The site on this PaaI family thioesterase from Oceanidesulfovibrio poses a mixed chemical problem. Valines on its strands lie among acidic side chains, and the neighbouring helices mix hydrophobic and basic groups. A binder has to cover the greasy patches without stranding the charges. The binder here is a nanobody, numbered sequentially along its chain.

Target: MVSSDYLNALLRGDLHVNRLFAFLGVEVVVLEPEECVLGLVIRPELLQGAGIMPGGIAATLLDEAMAHVVLAGMQNSQSTATVELSVRFLAPVAESEHVTARARPLKRGKRVVTVEAELLKDDGTIAAKGMASFLVT

Starting nanobody: QVQLQESGGGLVQPGGSLRLSCIASGRTLNDYSMGWFRQVPGKERTFVSGIFGPGGRIYYVNSVKGRFTISRDRAKNTVYLQMNSLKPEDTAVYYCAAREFGGVDMYWGQGTQVTVSS

In silico complex, binder last:
């Protein structure tokens, strides 16, 4: 269950309310019902053996951005879970690069919210695209 | 530790302009994301604008797009917020904030009051 207190803490920059964000060093840039933007600098600890960001880290950031745009449009008593996540990886992300995951709702149904997101490098390169469905209960 | 000091707040009529400054000391801003937040009494502090990552990607909350411009002068170790077409709804205490790339902790200034009133 997610509350407005949780979202407000994230907006104030308090990552300790989300241990995954704190572990990754996520920047919460925008957190609104129509858009969520999360930023991340790729530290050495986030690299796989070829020296690039693993697809799983990219997918995690996209999923979290999409999940949080859903959460920003929900009432405090509601909860959400990812039902389906699809990601297409388009370009590598190297150590020390900065990426942003930008998510927007495509459709807010009564029980299912469909969301899209893209992972962008600072130069505008699209590193990945994602789409997901979330159940709201 | 980085230390931040805001200035430039004040009283202004609707439609007016102000420029806020945030001078950093103790550390250079080269490895920091920087931003501005604002707080109305009795409400939570909310994001206004920021410069993120080594590439300096800039974001604005929708309510200020087209009216506010964030910028940075690395030589002066200063971040600015140019606020044009001010509205009564912009009345708040404005805080400068900084976070190291990949870091968790936010560093804050003490705030500067902006009041938009006829």
């Amino acid at each position: 269950m997610v509350s407005s207190d949780y979202l407000n803490a994230l907006l104030r920059g308090d990552l300790h309310v989300n241990r995954l964000f704190a572990f990754l060093g996520v920047e919460v840039v925008v957190l609104e019902p129509e858009e969520c933007v999360l930023g991340l600098v790729i530290r050495p600890e986030l690299l796989q053996g070829a020296g690039i960001m693993p697809g799983g880290i990219a997918a995690t950031l996209l999923d979290e951005a999409m999940a949080h745009v859903v959460l920003a449009g929900m009432q405090n008593s509601q909860s959400t879970a990812t039902v389906e996540l699809s990601v297409r990886f388009l370009a590598p992300v190297a150590e020390s690069e900065h990426v942003t995951a930008r998510a927007r709702p495509l459709k807010r149904g009564k029980r299912v919210v469909t969301v899209e997101a893209e992972l962008l490098k600072d130069d505008g390169t699209i590193a990945a695209k994602g789409m997901a469905s979330f159940l709201v209960t | 530790q980085v230390q931040l000091q805001e200035s430039g707040g004040g009283l202004v009529q609707p439609g007016g302009s102000l420029r806020l400054s945030c001078i950093a000391s103790g550390r250079t801003l080269n490895d920091y994301s920087m931003g501005w937040f604002r707080q109305v009494p009795g409400k939570e502090r909310t994001f206004v604008s920021g410069i993120f990552g080594p590439g300096g990607r800039i974001y604005y909350v929708n309510s200020v797009k087209g009216r506010f411009t964030i910028s940075r002068d690395r030589a002066k170790n200063t971040v600015y917020l140019q606020m044009n077409s001010l509205k009564p709804e912009d009345t708040a205490v404005y805080y400068c904030a900084a976070r190291e790339f990949g870091g968790v902790d936010m560093y804050w200034g003490q705030g500067t009051q902006v009041t938009v009133s006829s």

Every structure and outcome below comes from computation, and none from an assay. Each mutant is compared with the parent, the best design up to that point.

## Mutant 1: Pro54Ile, Tyr59Arg

Both swaps are in CDR2, where Pro54 rests on target His98 and Tyr59 covers target Val29 and Val37. Predicted affinity is far lower, and no reliable pose emerges. A charge over the valines could be costly, as could losing the proline's rigidity.

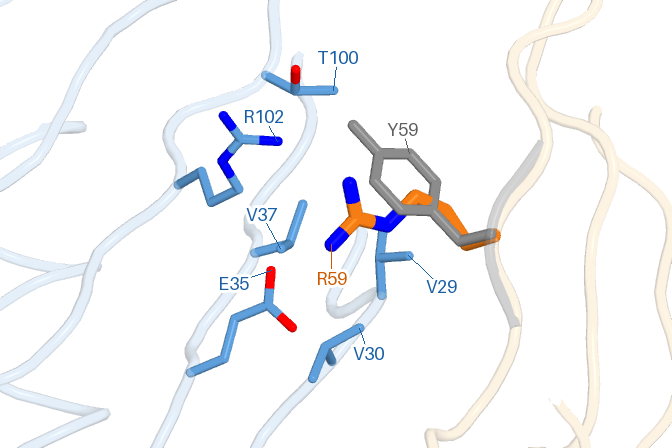
Tyr59Arg overlaid on the parent's pose near target Val29 and Val37, with the old side chain gray, the new one orange and target residues blue. The close-ups each come from a single predicted structure, whose polar contacts are dashed; some don't hold up in repeat predictions, and the text doesn't count them.

## Mutant 2: Arg99Tyr, Val104Lys

In CDR3, Arg99 hydrogen-bonds to the backbone of target Gly13 and leans on Leu15, while Val104 meets target Leu15 and Ala22. The mutant is predicted to bind much more weakly. Its placement is uncertain, but lysine seems a poor match for the nonpolar surface under position 104.

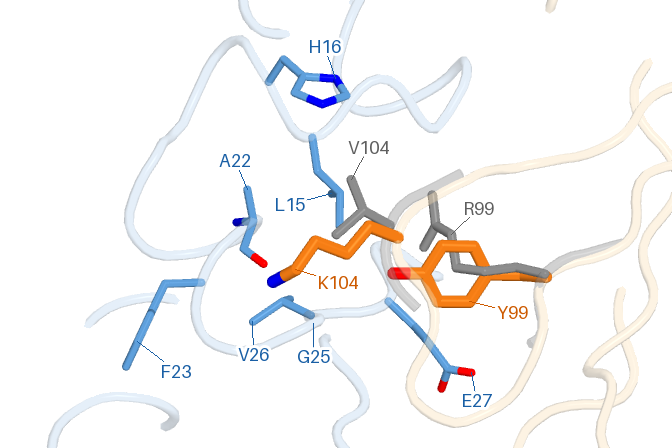
Arg99Tyr and Val104Lys overlaid on the parent's pose near target Leu15, Ala22 and Glu27.

## Mutant 3: Gly56Leu, Phe101Tyr

Gly56 in CDR2 grazes target Asp122, and Phe101 in CDR3 lies against target Val41. Predicted affinity is essentially unchanged, and the parent stays. Leu56 remains peripheral, Tyr101 keeps the valine contact, and binder Arg99 adds packing on target Gly13. Either ring appears to serve at 101.

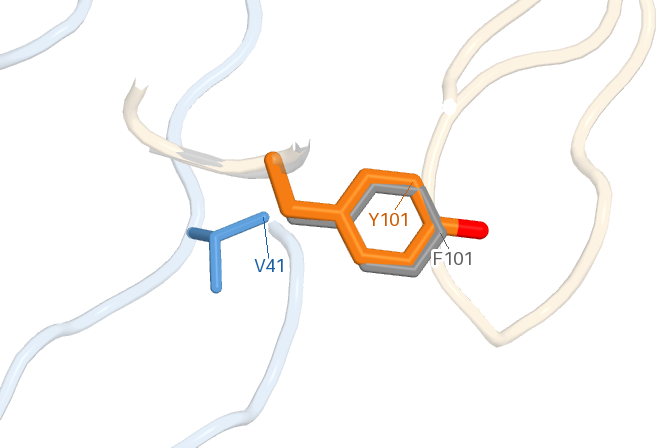
Phe101Tyr beside target Val41.

## Mutant 4: Arg99Gln, Gly103Ser

Arg99 reaches target Gly13 and Leu15, while Gly103, also in CDR3, only brushes target Leu15 and Gly25. Predicted affinity is much higher, and this mutant becomes the parent.

Gln99 hydrogen-bonds to the backbone of target Val26 and packs against Glu27; Ser103 just skims target Gly25. Elsewhere, binder Val104 gains target Gly25, binder Arg57 bonds to target Thr100, and binder Arg45 trades packing on target Arg12 for a bond to its backbone. The shorter, neutral amide may let the loop seat better, though the serine could contribute too.

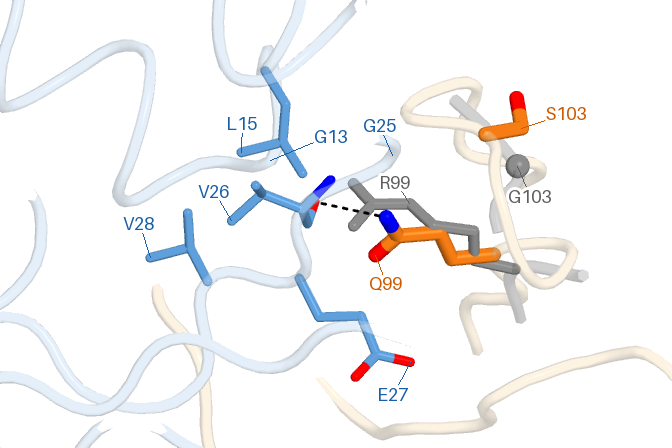
Arg99Gln and Gly103Ser near target Leu15, Gly25, Val26 and Glu27.

## Mutant 5: Tyr59Phe, Val104Thr

Tyr59 covers target Val29 and Val37, and Val104 now nestles among target Leu15, His16, Phe21, Ala22 and Gly25. Predicted binding is far weaker, with no dependable pose. Threonine has valine's shape but brings a hydroxyl into a largely nonpolar pocket, a plausible penalty. Losing the tyrosine's hydroxyl may also matter.

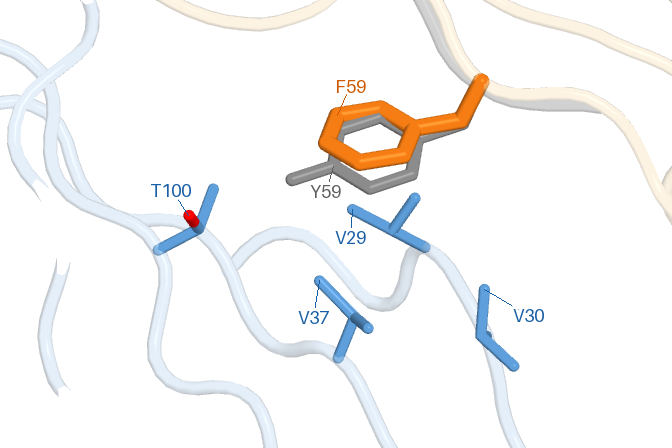
Tyr59Phe overlaid on the parent's pose near target Val29 and Val37.

## Mutant 6: Arg57Lys, Phe101Tyr

Arg57 in CDR2 bonds to target Thr100 and packs against Asp122; Phe101 sits on target Val41. The mutant is predicted to bind more tightly, and both swaps are carried forward. Tyr101 keeps Val41, while Lys57 loses the hydrogen bond and only grazes Asp122, so the contacts do not explain the gain. Mutant 3 hints that the lysine matters more, but neither swap is tested alone.

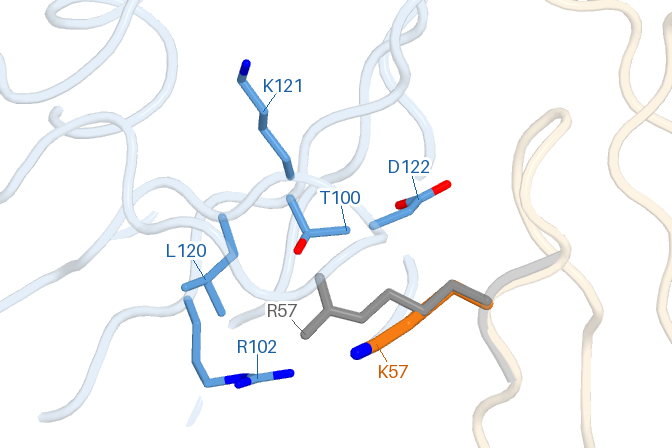
Arg57Lys near target Thr100, Arg102 and Asp122.

## Mutant 7: Lys57Thr, Tyr101Arg

Lys57 lies at the fringe of target Asp122, and Tyr101 rests on target Val41. Predicted affinity drops sharply. Yet Thr57 and the backbone of binder Gly55 both bond to Asp122, binder Pro54 gains packing on target His98, and Arg101 still touches Val41. Arginine may cover the valine less well than a ring, or the lysine's charge may be missed; added hydrogen bonds do not guarantee improvement.

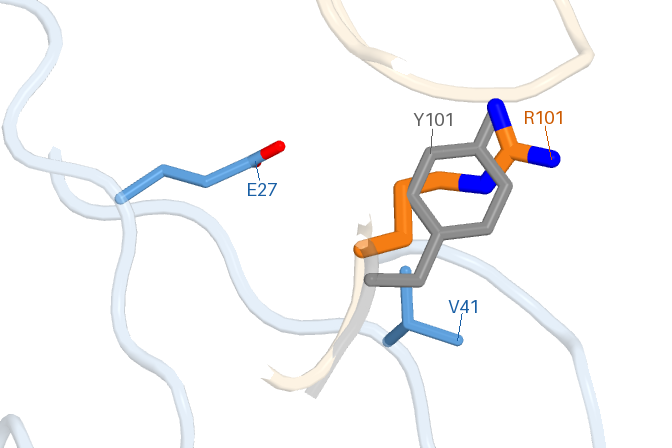
Tyr101Arg near target Glu27 and Val41.

## Mutant 8: Gln99Arg, Tyr101Phe

These swaps restore two starting residues. Gln99 holds the backbone of target Val26 and packs on Glu27, and Tyr101 covers target Val41. The mutant is predicted to bind far more weakly and has no trustworthy pose. Since the two rings looked interchangeable in mutant 3, losing the glutamine is the likelier cause.

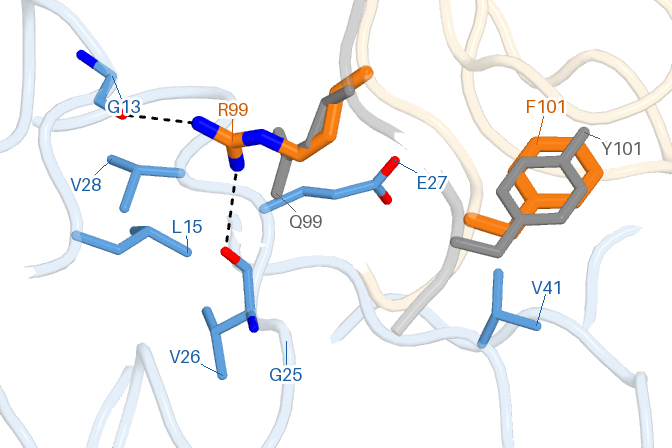
Gln99Arg and Tyr101Phe near target Val26, Glu27 and Val41.

## Mutant 9: Gly53Thr, Lys57Asn

Gly53 in CDR2 lightly touches target Glu27, Val41 and His98, and Lys57 grazes target Asp122. Predicted affinity is much lower, and the pose is unresolved. A branched side chain may crowd the space at 53 or disturb the turn, although the charge at 57 is also lost.

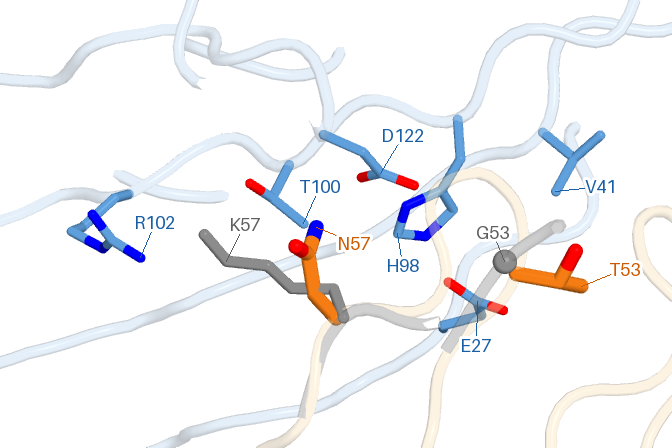
Gly53Thr and Lys57Asn overlaid on the parent's pose near target Glu27, His98 and Asp122.

## Mutant 10: Ile58Pro, Glu100Pro

Neither Ile58 in CDR2 nor Glu100 in CDR3 makes lasting contact with the target. Predicted affinity is higher, making this the new parent. The prolines make no steady contact either, while packing on target Gly13 passes from binder Met106 to binder Phe37. The benefit is presumably indirect: proline may stiffen the loops, and removing a glutamate may ease repulsion from an acidic surface.

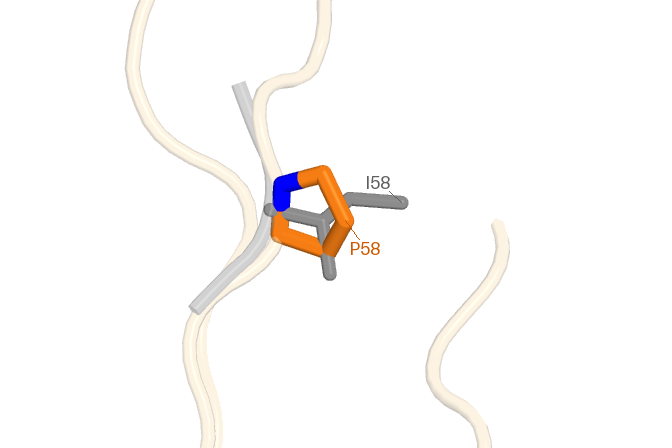
Ile58Pro, with no target residue near enough to draw.

## Mutant 11: Tyr59Gln, Tyr101Asp

Tyr59 lies over target Val29 and Val37, and Tyr101 over target Val41. Binding is predicted to be much weaker, with no settled pose. Both valine patches lose an aromatic cover, the probable cost, and target Glu27 might also repel the aspartate.

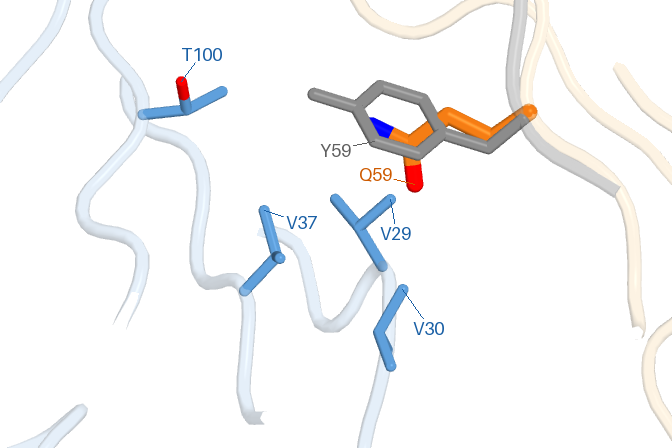
Tyr59Gln overlaid on the parent's pose near target Val29 and Val37.

## Mutant 12: Pro54Thr, Gly55Ser

Pro54 rests on target His98, and Gly55 just reaches target Asp122. Predicted affinity falls steeply. Ser55 packs against Asp122 and bonds to it, but Thr54 loses steady contact and the nanobody shifts.

Binder framework residues Arg45, Thr46 and Phe47 make new contacts with target Arg12, Leu11 and Val29, respectively. Meanwhile binder Ser33, Tyr59 and Gln99 let go of target Glu27, Val37 and the Val26 backbone. The proline–glycine pair may shape a turn that keeps the wider interface aligned.

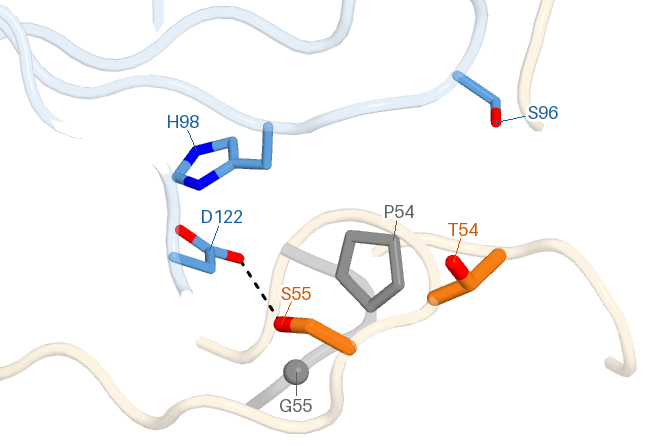
Pro54Thr and Gly55Ser near target Ser96, His98 and Asp122.

## Mutant 13: Pro54Phe, Tyr101Arg

The parent's Pro54 meets target His98, and its Tyr101 meets target Val41. The mutant is predicted to bind much more weakly, and no clear pose is found. Phenylalanine may be too bulky for the turn, but Arg101 also featured in mutant 7 and could account for the loss.

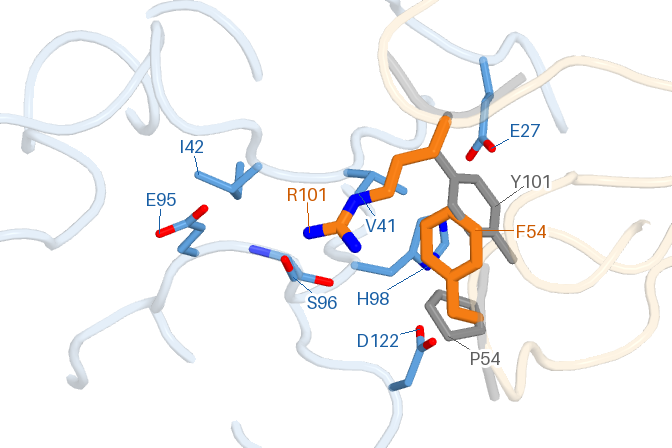
Pro54Phe and Tyr101Arg overlaid on the parent's pose near target Val41 and His98.

## Mutant 14: Gly53Gln, Pro54Lys

Gly53 now brushes target Glu27, His98 and Asp122, beside Pro54 on His98. Predicted affinity is far lower, with the placement in doubt. Two long, flexible side chains probably cannot reproduce the compact glycine–proline turn.

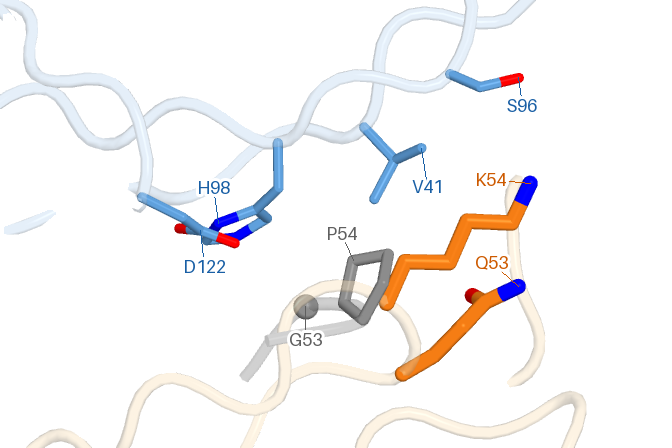
Gly53Gln and Pro54Lys near target Val41, His98 and Asp122.

## Mutant 15: Gly53Tyr, Val104Leu

Gly53 skims target Glu27, His98 and Asp122, while Val104 fills the pocket around target Leu15 and Phe21. Much weaker binding is predicted, without a convincing pose. Both swaps add bulk, so crowding at either site is plausible, even though leucine keeps position 104 hydrophobic.

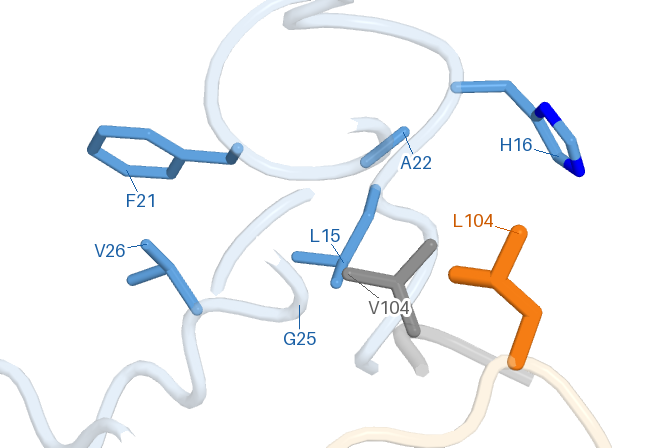
Val104Leu among target Leu15, His16, Phe21 and Ala22.

## Mutant 16: Ser33Asn, Val104Thr

Ser33 in CDR1 hydrogen-bonds to target Glu27, and Val104 occupies the same pocket. Predicted affinity is much lower, and no firm pose results. Thr104 is shared with mutant 5, which strengthens the suspicion that the pocket disfavors a hydroxyl. Asparagine may also be too long for the serine's bond.

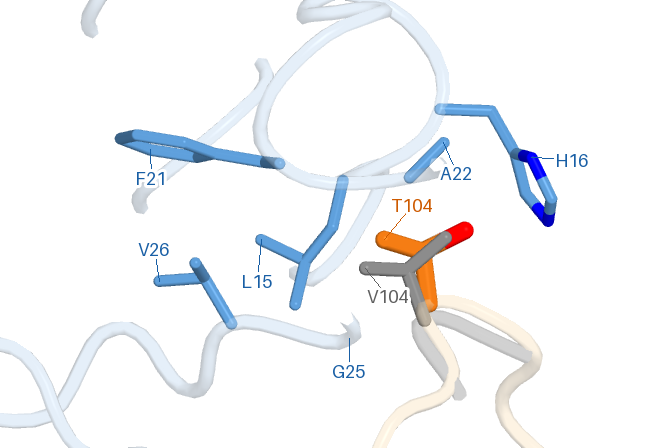
Val104Thr overlaid on the parent's pose among target Leu15, His16, Phe21 and Ala22.

## What this target wants

The best design is mutant 10, which carries Arg57Lys, Ile58Pro, Arg99Gln, Glu100Pro, Phe101Tyr and Gly103Ser. It has a confidently modelled interface and is predicted to bind far more tightly than the starting nanobody.

Final nanobody: QVQLQESGGGLVQPGGSLRLSCIASGRTLNDYSMGWFRQVPGKERTFVSGIFGPGGKPYYVNSVKGRFTISRDRAKNTVYLQMNSLKPEDTAVYYCAAQPYGSVDMYWGQGTQVTVSS

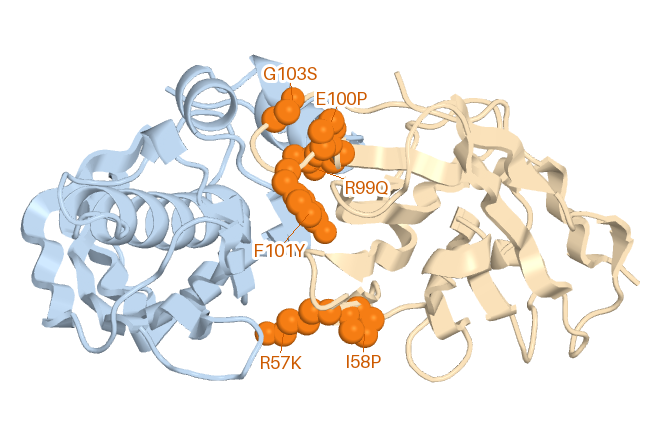
The final complex, with the target pale blue, the binder pale orange and side chains that differ from the start as orange spheres.

The predictions favor aromatic cover for the target's valines: binder Phe52 on Val29, Tyr59 on Val29 and Val37, and tyrosine or phenylalanine at 101 on Val41. They favor a small, nonpolar valine at binder position 104, in the pocket formed by target Leu15, His16, Phe21, Ala22 and Gly25.

Neutral polar groups suit the middle of the site, with binder Ser33 bonding to target Glu27 and binder Gln99 to the Val26 backbone. On the helical side, binder Phe37 packs on target Arg12 and Gly13, binder Glu44 and Arg45 form salt bridges with target Arg12 and Asp14, respectively, and binder Asp105 bonds to target His16. These last four binder residues, like Phe52, are never swapped, so their importance is untested.

The predictions also favor keeping the binder's Gly53–Pro54–Gly55 turn by target His98, along with Lys57, Ser103 and the two added prolines. They disfavor charges over the valines, polar or larger residues at 104, bulk in the turn, and hydrogen bonds to target Asp122 gained at the expense of the wider fit. Because every mutant carries two swaps, these single-position preferences remain inferences.